# Fitting a Minibinder to an ABC Transporter ATP-Binding Protein

A tryptophan at the end of a helix marks the binding site on this ABC transporter ATP-binding protein from Pseudomonadota. A helical minibinder of 78 residues was placed against it. All structures and outcomes here were computed, and none was tested experimentally.

Target sequence: MHALGPVDLTLNQGEFFSIVGPSGCGKSTLLDLLAGLSKPSSGSVEFEGRAVDGVPDGIGVVFQEDATFPWLTVRENIAFGLRWNGVDGAEVQRRVDYAIGFMGLRDFAKAYPSQLSGGMRQRVCIARTLVTRPRLILLDEPFGALDQQTRLLMGDELLRLWRETSATVLLITHALVEAAMLSDRVGVMSARPGMFIDFVETGWERERDSRVVSTPHFGEINARLWDKLRIESMKSMPAADAGMGAAGNSNPEARAHAAGHVRGSGN

Starting binder: MEVKEFIKTLKNTLRQFMIYYKNSGKDEKAYRKPLREVIREVKGYVNQNNMKFNIEELVEPFPDKKEKKIVIEILEEQ

Here is the predicted structure of the unmutated complex.
């Protein structure tokens, strides 16, 4: 069985779009299709009105557990993607200087990654991608190894970056908080084979930050995402498919307060 | 740097290389020389730090069987 079913996805220019879904639903396969690392067997993927065919110009990717290159300085790390594209040395220096300044790394240009905090190393990885001037930035669970406080701060940095560069961003994440906080729109994928089963518009203003997580509206978005994702996550679990739900119908507290109670009680 | 973190870094380095190189439009033959340069840098770092790893760990995440073979060939050349 294929991990990814037929999908049709259009990314709007300048949009912050997130994908959530159960493990094994084909999110990484979709990322590979968008990056042009593989071809779809069915459906289509478009960026800026063009079908994605091969590695398109203007795509930058930050992979899950991406890391700095420890044998290179910060400056050399950031310049890495420009080694093979024919950009002359003066232009390389200009782009790298801009990216270093933009990411607040100016005092560390000659430092090695071992001299940096985890958050600073992540900013080096993002700057390394940005220096190639992508119009689409693909992020594959970029905050997975970070604690919650650091994730919120990195999310704020990512929002600032997105606003200032006007890039289109696709974020793949398991964290509903990240998806609901960061995104203009969230795509919810079904269990394997993965297909989009909902698209949730958040309604946030472009100028936003992590403080939105304390609002009632955030709660509404998060509940809607979880209601859909819970069902699909249960399908990917053997016990969830065995009719375990029948026992749940006999629990008045579960009915009255449904963890999916959100499902019918207050939504 | 711990060996597990280094392996992840190397895997991501090679995937990023593939994205940037394929984005340059160059053919497969031209691909090998830049890949050797990157692998030489990696081997220098590995030797400097007395690290151990095996080839199968390095190529596991590669999506393309032909690309895995090329990486293995270059790793084994030296």
């Amino acid at each position: 069985m294929h991990a990814l079913g037929p999908v049709d996805l259009t990314l709007n220019q300048g949009e912050f779009f997130s994908i959530v879904g159960p493990s094994g639903c084909g999110k990484s396969t979709l990322l590979d299709l968008l990056a042009g690392l593989s071809k779809p067997s069915s459906g289509s993927v478009e960026f800026e009105g063009r079908a994605v065919d091969g590695v398109p110009d203007g795509i930058g990717v930050v992979f899950q557990e991406d890391a700095t290159f420890p044998w290179l300085t910060v400056r050399e790390n950031i310049a890495f993607g420009l080694r093979w594209n024919g950009v002359d040395g003066a232009e390389v220096q200009r782009r790298v200087d801009y990216a270093i300044g933009f990411m607040g790394l100016r005092d560390f240009a000659k430092a090695y990654p071992s001299q940096l905090s985890g958050g600073m190393r992540q900013r080096v990885c993002i700057a390394r991608t940005l220096v190639t001037r992508p119009r689409l930035i693909l992020l594959d669970e970029p905050f997975g190894a970070l604690d919650q406080q650091t994730r919120l701060l990195m999310g704020d940095e990512l929002l600032r970056l997105w606003r200032e560069t006007s890039a289109t961003v696709l974020l793949i994440t398991h964290a509903l908080v990240e998806a609901a906080m960061l995104s203009d729109r969230v795509g919810v994928m079904s269990a394997r084979p993965g297909m989009f089963i909902d698209f949730v518009e958040t309604g946030w203003e472009r100028e936003r930050d992590s403080r939105v997580v304390s609002t009632p509206h955030f709660g509404e978005i998060n509940a809607r995402l979880w209601d859909k994702l819970r069902i699909e996550s249960m399908k990917s679990m053997p016990a969830a498919d065995a009719g375990m739900g029948a026992a749940g119908n006999s629990n008045p507290e579960a009915r009255a307060h449904a963890a999916g109670h959100v499902r019918g009680s207050g939504n | 740097m711990e060996v597990k973190e280094f392996i992840k870094t190397l895997k991501n380095t090679l995937r990023q290389f593939m994205i940037y190189y394929k984005n340059s439009g160059k053919d497969e033959k031209a691909y090998r020389k830049p890949l050797r340069e990157v692998i030489r840098e990696v081997k220098g770092y590995v030797n400097q730090n007395n690290m151990k790893f095996n080839i199968e760990e390095l190529v596991e995440p590669f999506p393309d069987k032909k690309e895995k073979k090329i990486v293995i060939e270059i790793l084994e050349e030296q």

Initially, the binder's first helix crossed target Leu37, Phe63, Phe69 and Phe80, while its second lay against target Trp71 and Trp84. Each design was compared with the baseline, the best design up to that point.

## Design 1

With I19V, K26T and E41D, computed binding went up. Binder Val19 kept isoleucine's contacts with target Leu37, Val61 and Phe63, while Thr26 lost lysine's faint touch on target Trp84. The shorter Asp41 still lay against target Trp71 but gave up a hydrogen bond to it and a salt bridge to target Arg83.

The gain may have arisen elsewhere: binder Phe6 reached target Trp71, and binder Tyr21 hydrogen-bonded to the backbone of target Phe80. This design became the baseline.

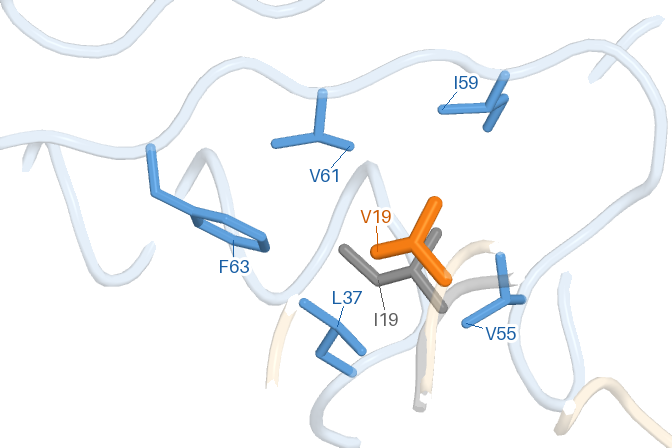
I19V near target Leu37, Val61 and Phe63, with the old side chain gray, the new one orange and target residues blue. The close-ups each come from a single predicted structure, whose polar contacts are dashed; some don't hold up in repeat predictions, and the text doesn't count them.

## Design 2

F6L, K8D and Y20W were together predicted to be harmful. Binder Leu6 still met target Trp71, but Asp8 replaced a salt bridge to target Glu65 with a probably repulsive pairing of acids. Binder Trp20 lost tyrosine's hydrogen bond to the backbone of target Arg128, and neighboring Tyr21 lost backbone hydrogen bonds to the target too.

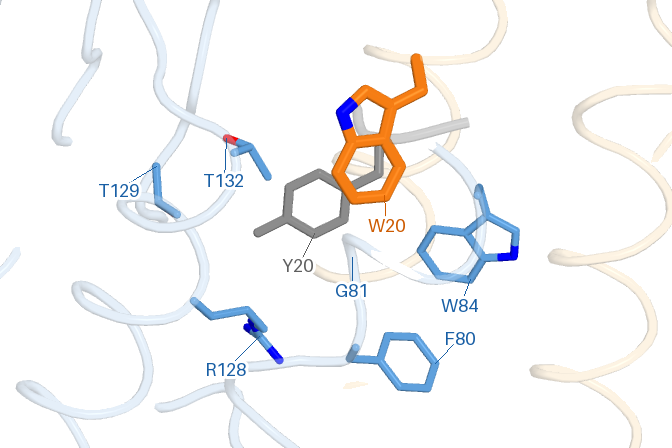
Y20W beside target Gly81, Trp84 and Arg128.

## Design 3

Y21F, E37R and Y45F made the design less likely to bind, by the model. Without a hydroxyl, binder Phe21 kept target Trp84 but lost tyrosine's hydrogen bonds to the backbone around target Phe80. Binder Arg37 brought a positive charge near target Arg83. Either could explain the decline, whereas Phe45 preserved the contacts with target Pro70 and Trp71.

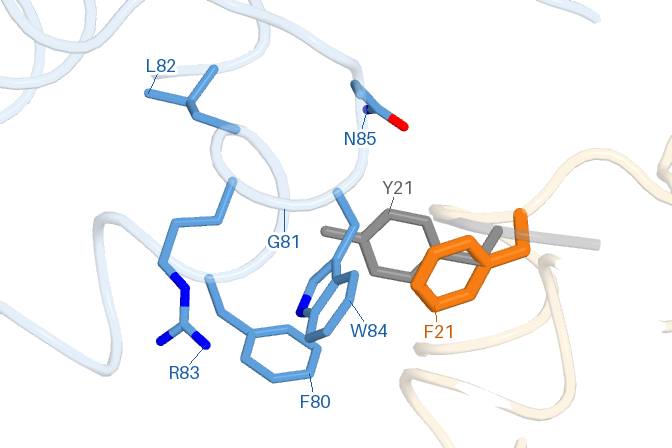
Y21F beside target Phe80, Gly81 and Trp84.

## Design 4

Computed binding fell sharply with R15V, Y21K, N23W and S24N. No reliable bound arrangement emerged, so only the former contacts offer clues. Binder Arg15 had paired with target Asp32, Tyr21 and Ser24 had hydrogen-bonded to the target backbone, and Asn23 had touched target Val55.

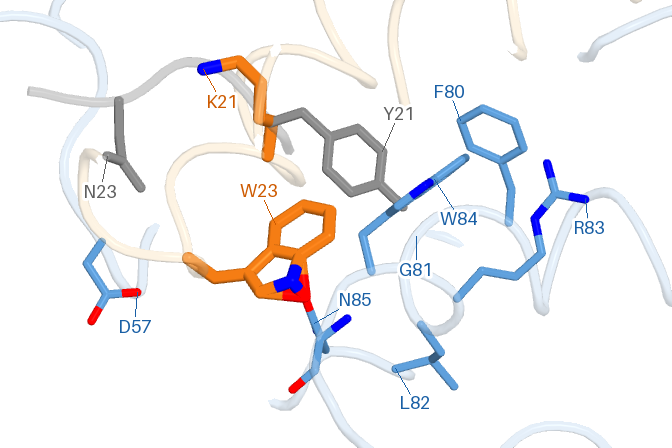
Y21K and N23W with target Asp57, Phe80 and Trp84.

## Design 5

Y21H, E37R and Y45H were computed to be strongly unfavorable, leaving the binder's placement uncertain. These were the positions changed in Design 3, with histidine instead of phenylalanine. Its smaller, more polar ring may have covered target Trp84 and Trp71 less well.

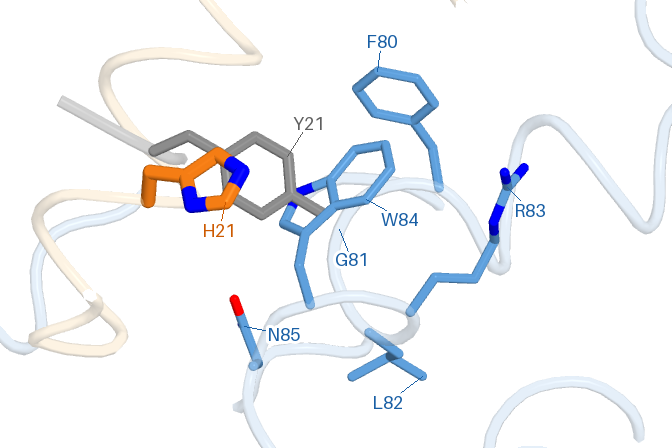
Y21H near target Phe80, Gly81 and Trp84.

## Design 6

The design carrying R15N, N23D and E37D was expected to be a much weaker binder, and it found no dependable position. Binder Asn15 lacked the charge that had paired with target Asp32, and Asp23 put an acid where asparagine had touched target Val55. Asp37 shortened a side chain that had reached target Trp84.

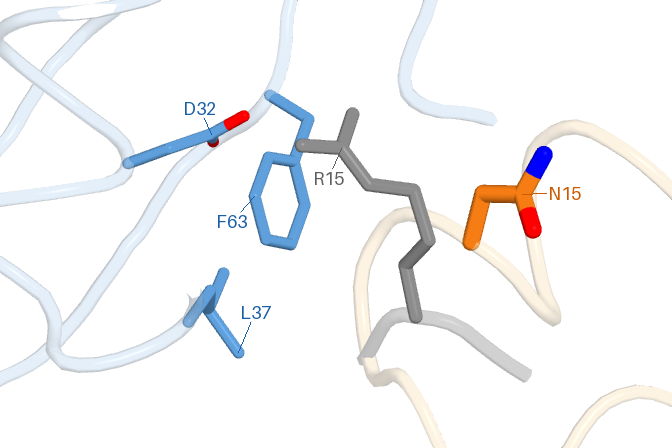
R15N, overlaid on the baseline's pose, with target Asp32, Leu37 and Phe63.

## Design 7

T9E, S24F and V42L were predicted to be very harmful, and the complex could not be modelled with confidence. Binder Glu9 introduced charge where threonine had met target Pro70. Phe24 lacked the hydroxyl that had bonded to the backbone of target Asp53, and Leu42 enlarged a side chain facing target Trp71.

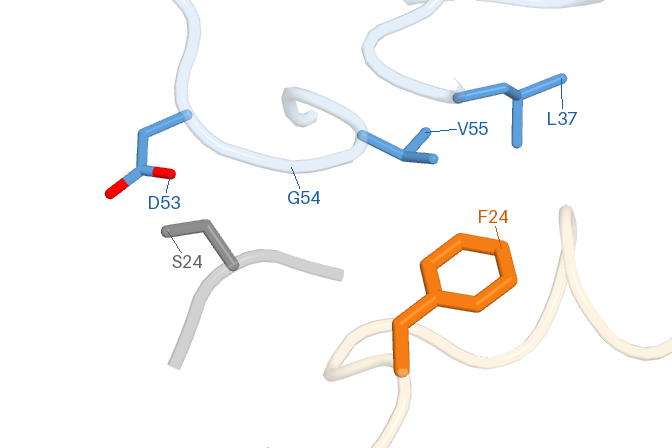
S24F, overlaid on the baseline's pose, near target Asp53, Gly54 and Val55.

## Design 8

With N12D, Y20R, S24D and V42L, the design was far less likely to bind, by the model. Its placement was unresolved, but repulsion was plausible. Binder Asn12 had sat near target Glu65 and Asp66, Tyr20 against target Arg128, and Ser24 beside target Asp53. Each replacement matched its neighbor's charge.

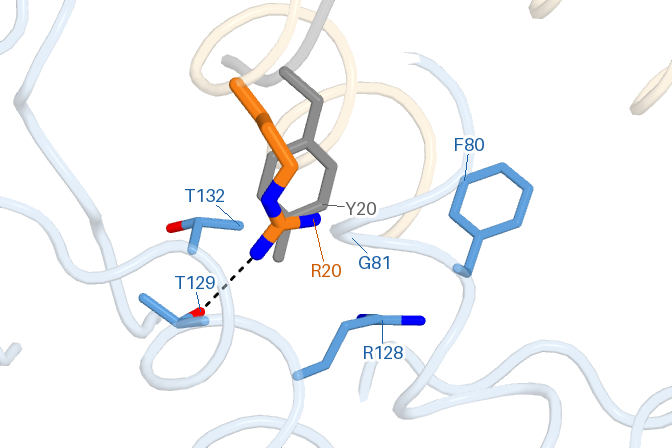
Y20R among target Phe80, Arg128 and Thr132.

## Design 9

M1K, N12D and M18I sent computed binding steeply down, with no trustworthy complex. Binder Met1 had rested on target Pro70, and Met18 had only grazed target Leu37 and Val55. Binder Asp12 again added an acid near target acids, although its effect was not isolated.

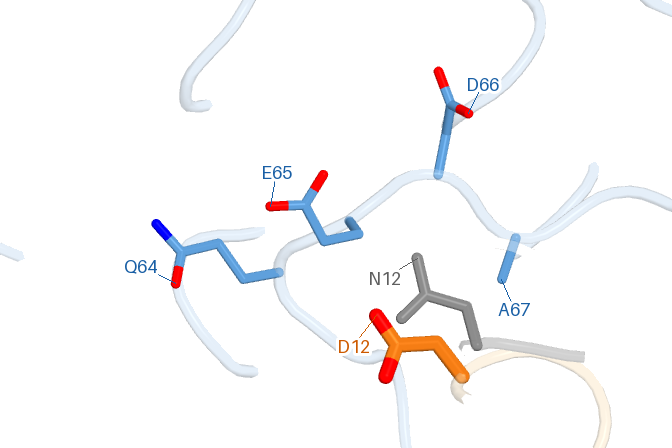
N12D near target Glu65, Asp66 and Ala67.

## Design 10

K8N, T13Q, R15M and S24K were computed to be highly unfavorable, and the binder had no well-defined position. The charges of binder Lys8 and Arg15, partners of target Glu65 and Asp32, were both gone. Longer side chains also replaced binder Thr13, against target Phe69 and Trp71, and Ser24, by target Asp53.

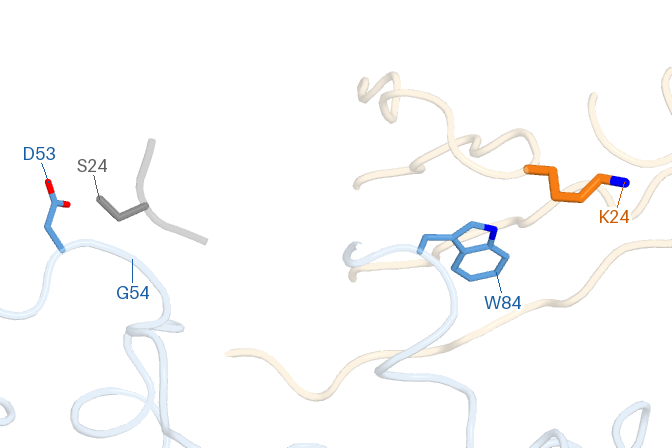
S24K, overlaid on the baseline's pose, with target Asp53, Gly54 and Trp84.

## Design 11

I72K alone was predicted to be helpful. Neither side chain, in the binder's fourth helix, made a lasting target contact. Binder Asp41 gained a hydrogen bond to target Trp71, while binder Gln16 lost one to the backbone of target Val61. The contacts did not explain the improvement. Lys72 was carried into the new baseline.

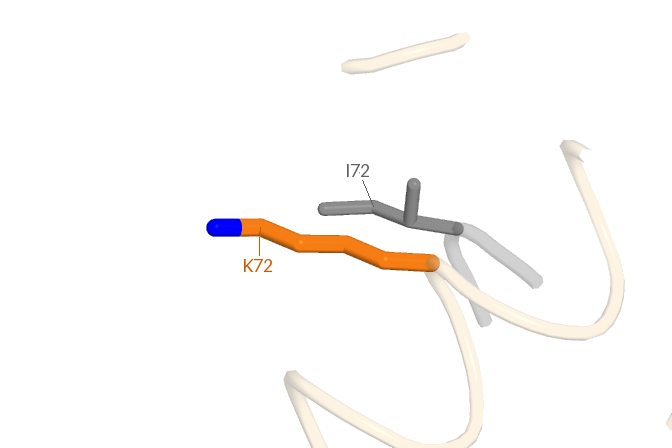
I72K, with the old binder overlaid on the new pose and no target residue close enough to draw.

## Design 12

Q16W, V42M and L58I gave what was expected to be a far weaker binder. Binder Trp16 kept glutamine's contacts with target Phe63 and Arg128 and added Phe80 and Gly81. Binder Met42 stayed on target Trp71, and position 58 remained off the interface. Binder Tyr20 lost its hydrogen bond to target Arg128, but the contacts offered no clear cause for so large a drop.

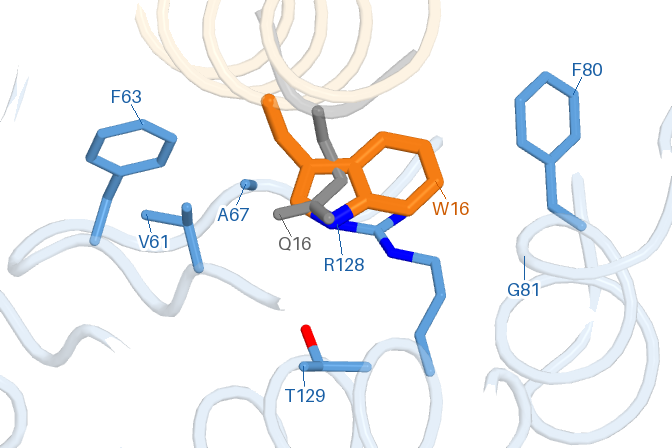
Q16W among target Phe63, Phe80 and Arg128.

## Design 13

Computed binding went down greatly with N12M, M18F, Y21L and V42L. Binder Met12 touched target Phe63 but lost asparagine's hydrogen bond to target Glu65. Binder Leu42 stayed against target Trp71, while neither Phe18 nor Leu21 held a target contact. Losing Tyr21's packing and hydrogen bonds around target Phe80 and Trp84 was a likely contributor.

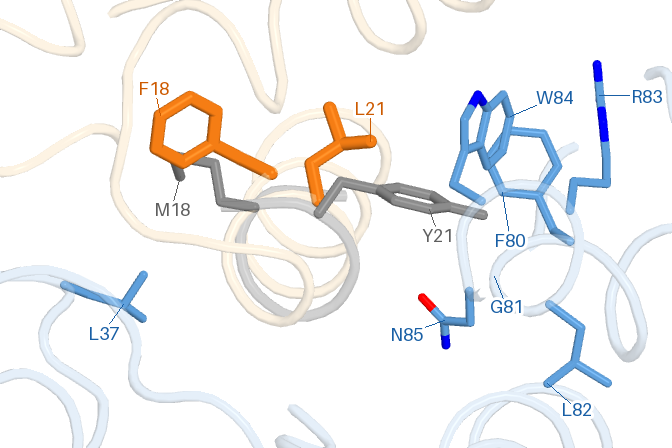
Y21L and M18F with target Leu37, Phe80 and Trp84.

## Design 14

Q16W, N23S and V38I made the design more likely to bind, by the model. Binder Trp16 lay against target Val61, Phe80 and Arg128 and hydrogen-bonded to target Thr129. Binder Ser23 traded asparagine's contact with target Pro56 for hydrogen bonds to the backbone of target Gly58 and Ile59. The larger Ile38 reached target Phe69 as well as Phe80.

Design 12 had also contained Q16W, so the accompanying mutations evidently mattered. All three mutations entered the baseline.

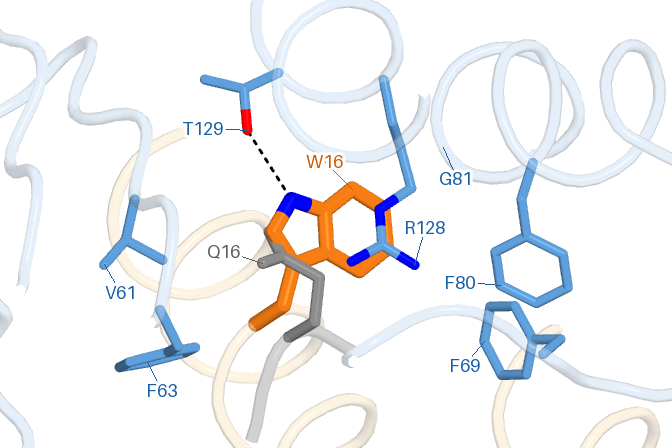
Q16W among target Val61, Phe80, Arg128 and Thr129.

## Design 15

T9I, A30L, P34I and E56K were computed to be favorable. Binder Ile9 added target Pro70 to threonine's contact with Asp66. Binder Leu30 reached target Trp84, which alanine had not, and Ile34 covered target Phe80 as well as Trp84. Binder Lys56 stayed off the interface. Broader nonpolar coverage probably helped, and this became the baseline.

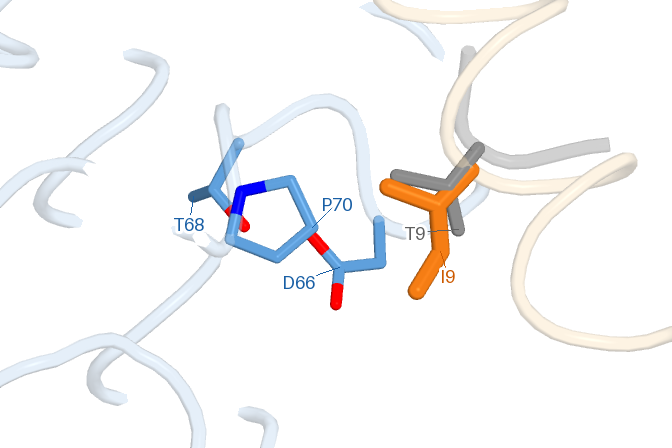
T9I beside target Asp66, Thr68 and Pro70.

## Design 16

With T13S, Y20S and V42M, the design was expected to be a stronger binder. Binder Ser13 kept threonine's hydrogen bonds to the backbone of target Ala67 and Thr68, and Met42, like valine, met target Trp71. Binder Ser20 gave up tyrosine's contacts with target Gly81 and Thr132, and its backbone hydrogen-bonded to target Trp84.

Binder Trp16 now also reached target Phe63 and Trp84, perhaps because the smaller residue at 20 made room. All three mutations were kept.

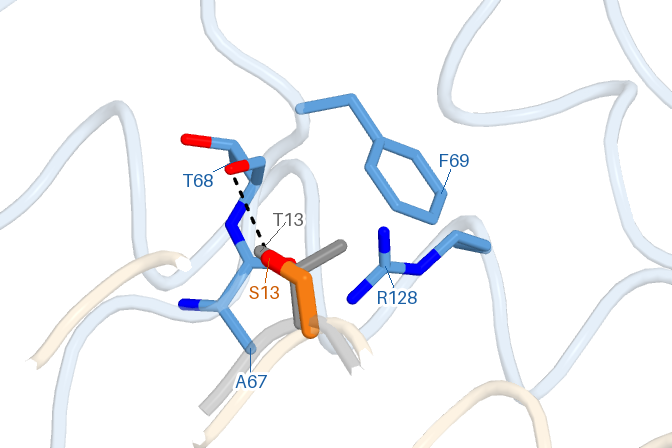
T13S beside target Ala67, Thr68 and Phe69.

## What the target wants from a binder

Design 16 was the best overall, with a confidently modelled interface and far better predicted binding than the starting design.

Final binder: MEVKEFIKILKNSLRWFMVSYKSSGTDEKLYRKILREIIRDMKGYVNQNNMKFNIKELVEPFPDKKEKKIVKEILEEQ

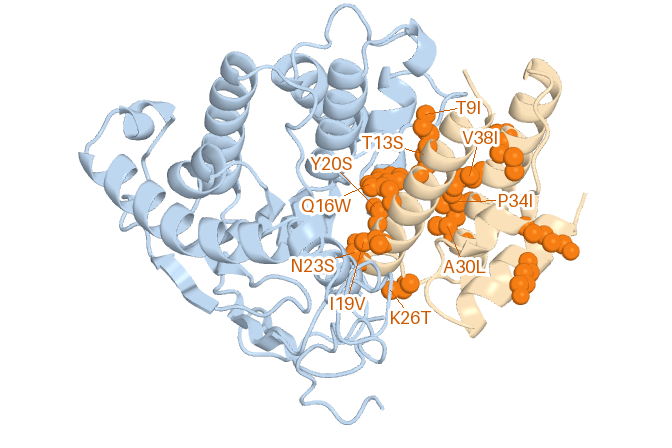
The final complex, with the target pale blue, the binder pale orange and side chains that differ from the start as orange spheres.

Most mutations came in groups, so individual preferences remain inferences. The predictions favored nonpolar coverage of the target's aromatic residues. Binder Trp16 sat among target Phe63, Phe69, Phe80 and Trp84, supported by Phe17, Tyr21, Leu30, Ile34 and Ile38. Binder Phe6, Leu10, Met42 and Tyr45 surrounded target Trp71, while Val19 met target Leu37 and Val61.

The predictions also favored small polar residues at binder positions 13, 20, 23 and 24, where serines made hydrogen bonds through side chain or backbone. Charges were complementary, with binder Lys8 facing target Glu65 and binder Glu37 facing target Arg83.

They disfavored designs with acids at binder positions 8 or 12, arginine at 20 or 37, or leucine at 42. Every design that replaced binder Arg15, Tyr21 or Ser24 also had poorer predicted binding, so those residues were best left in place.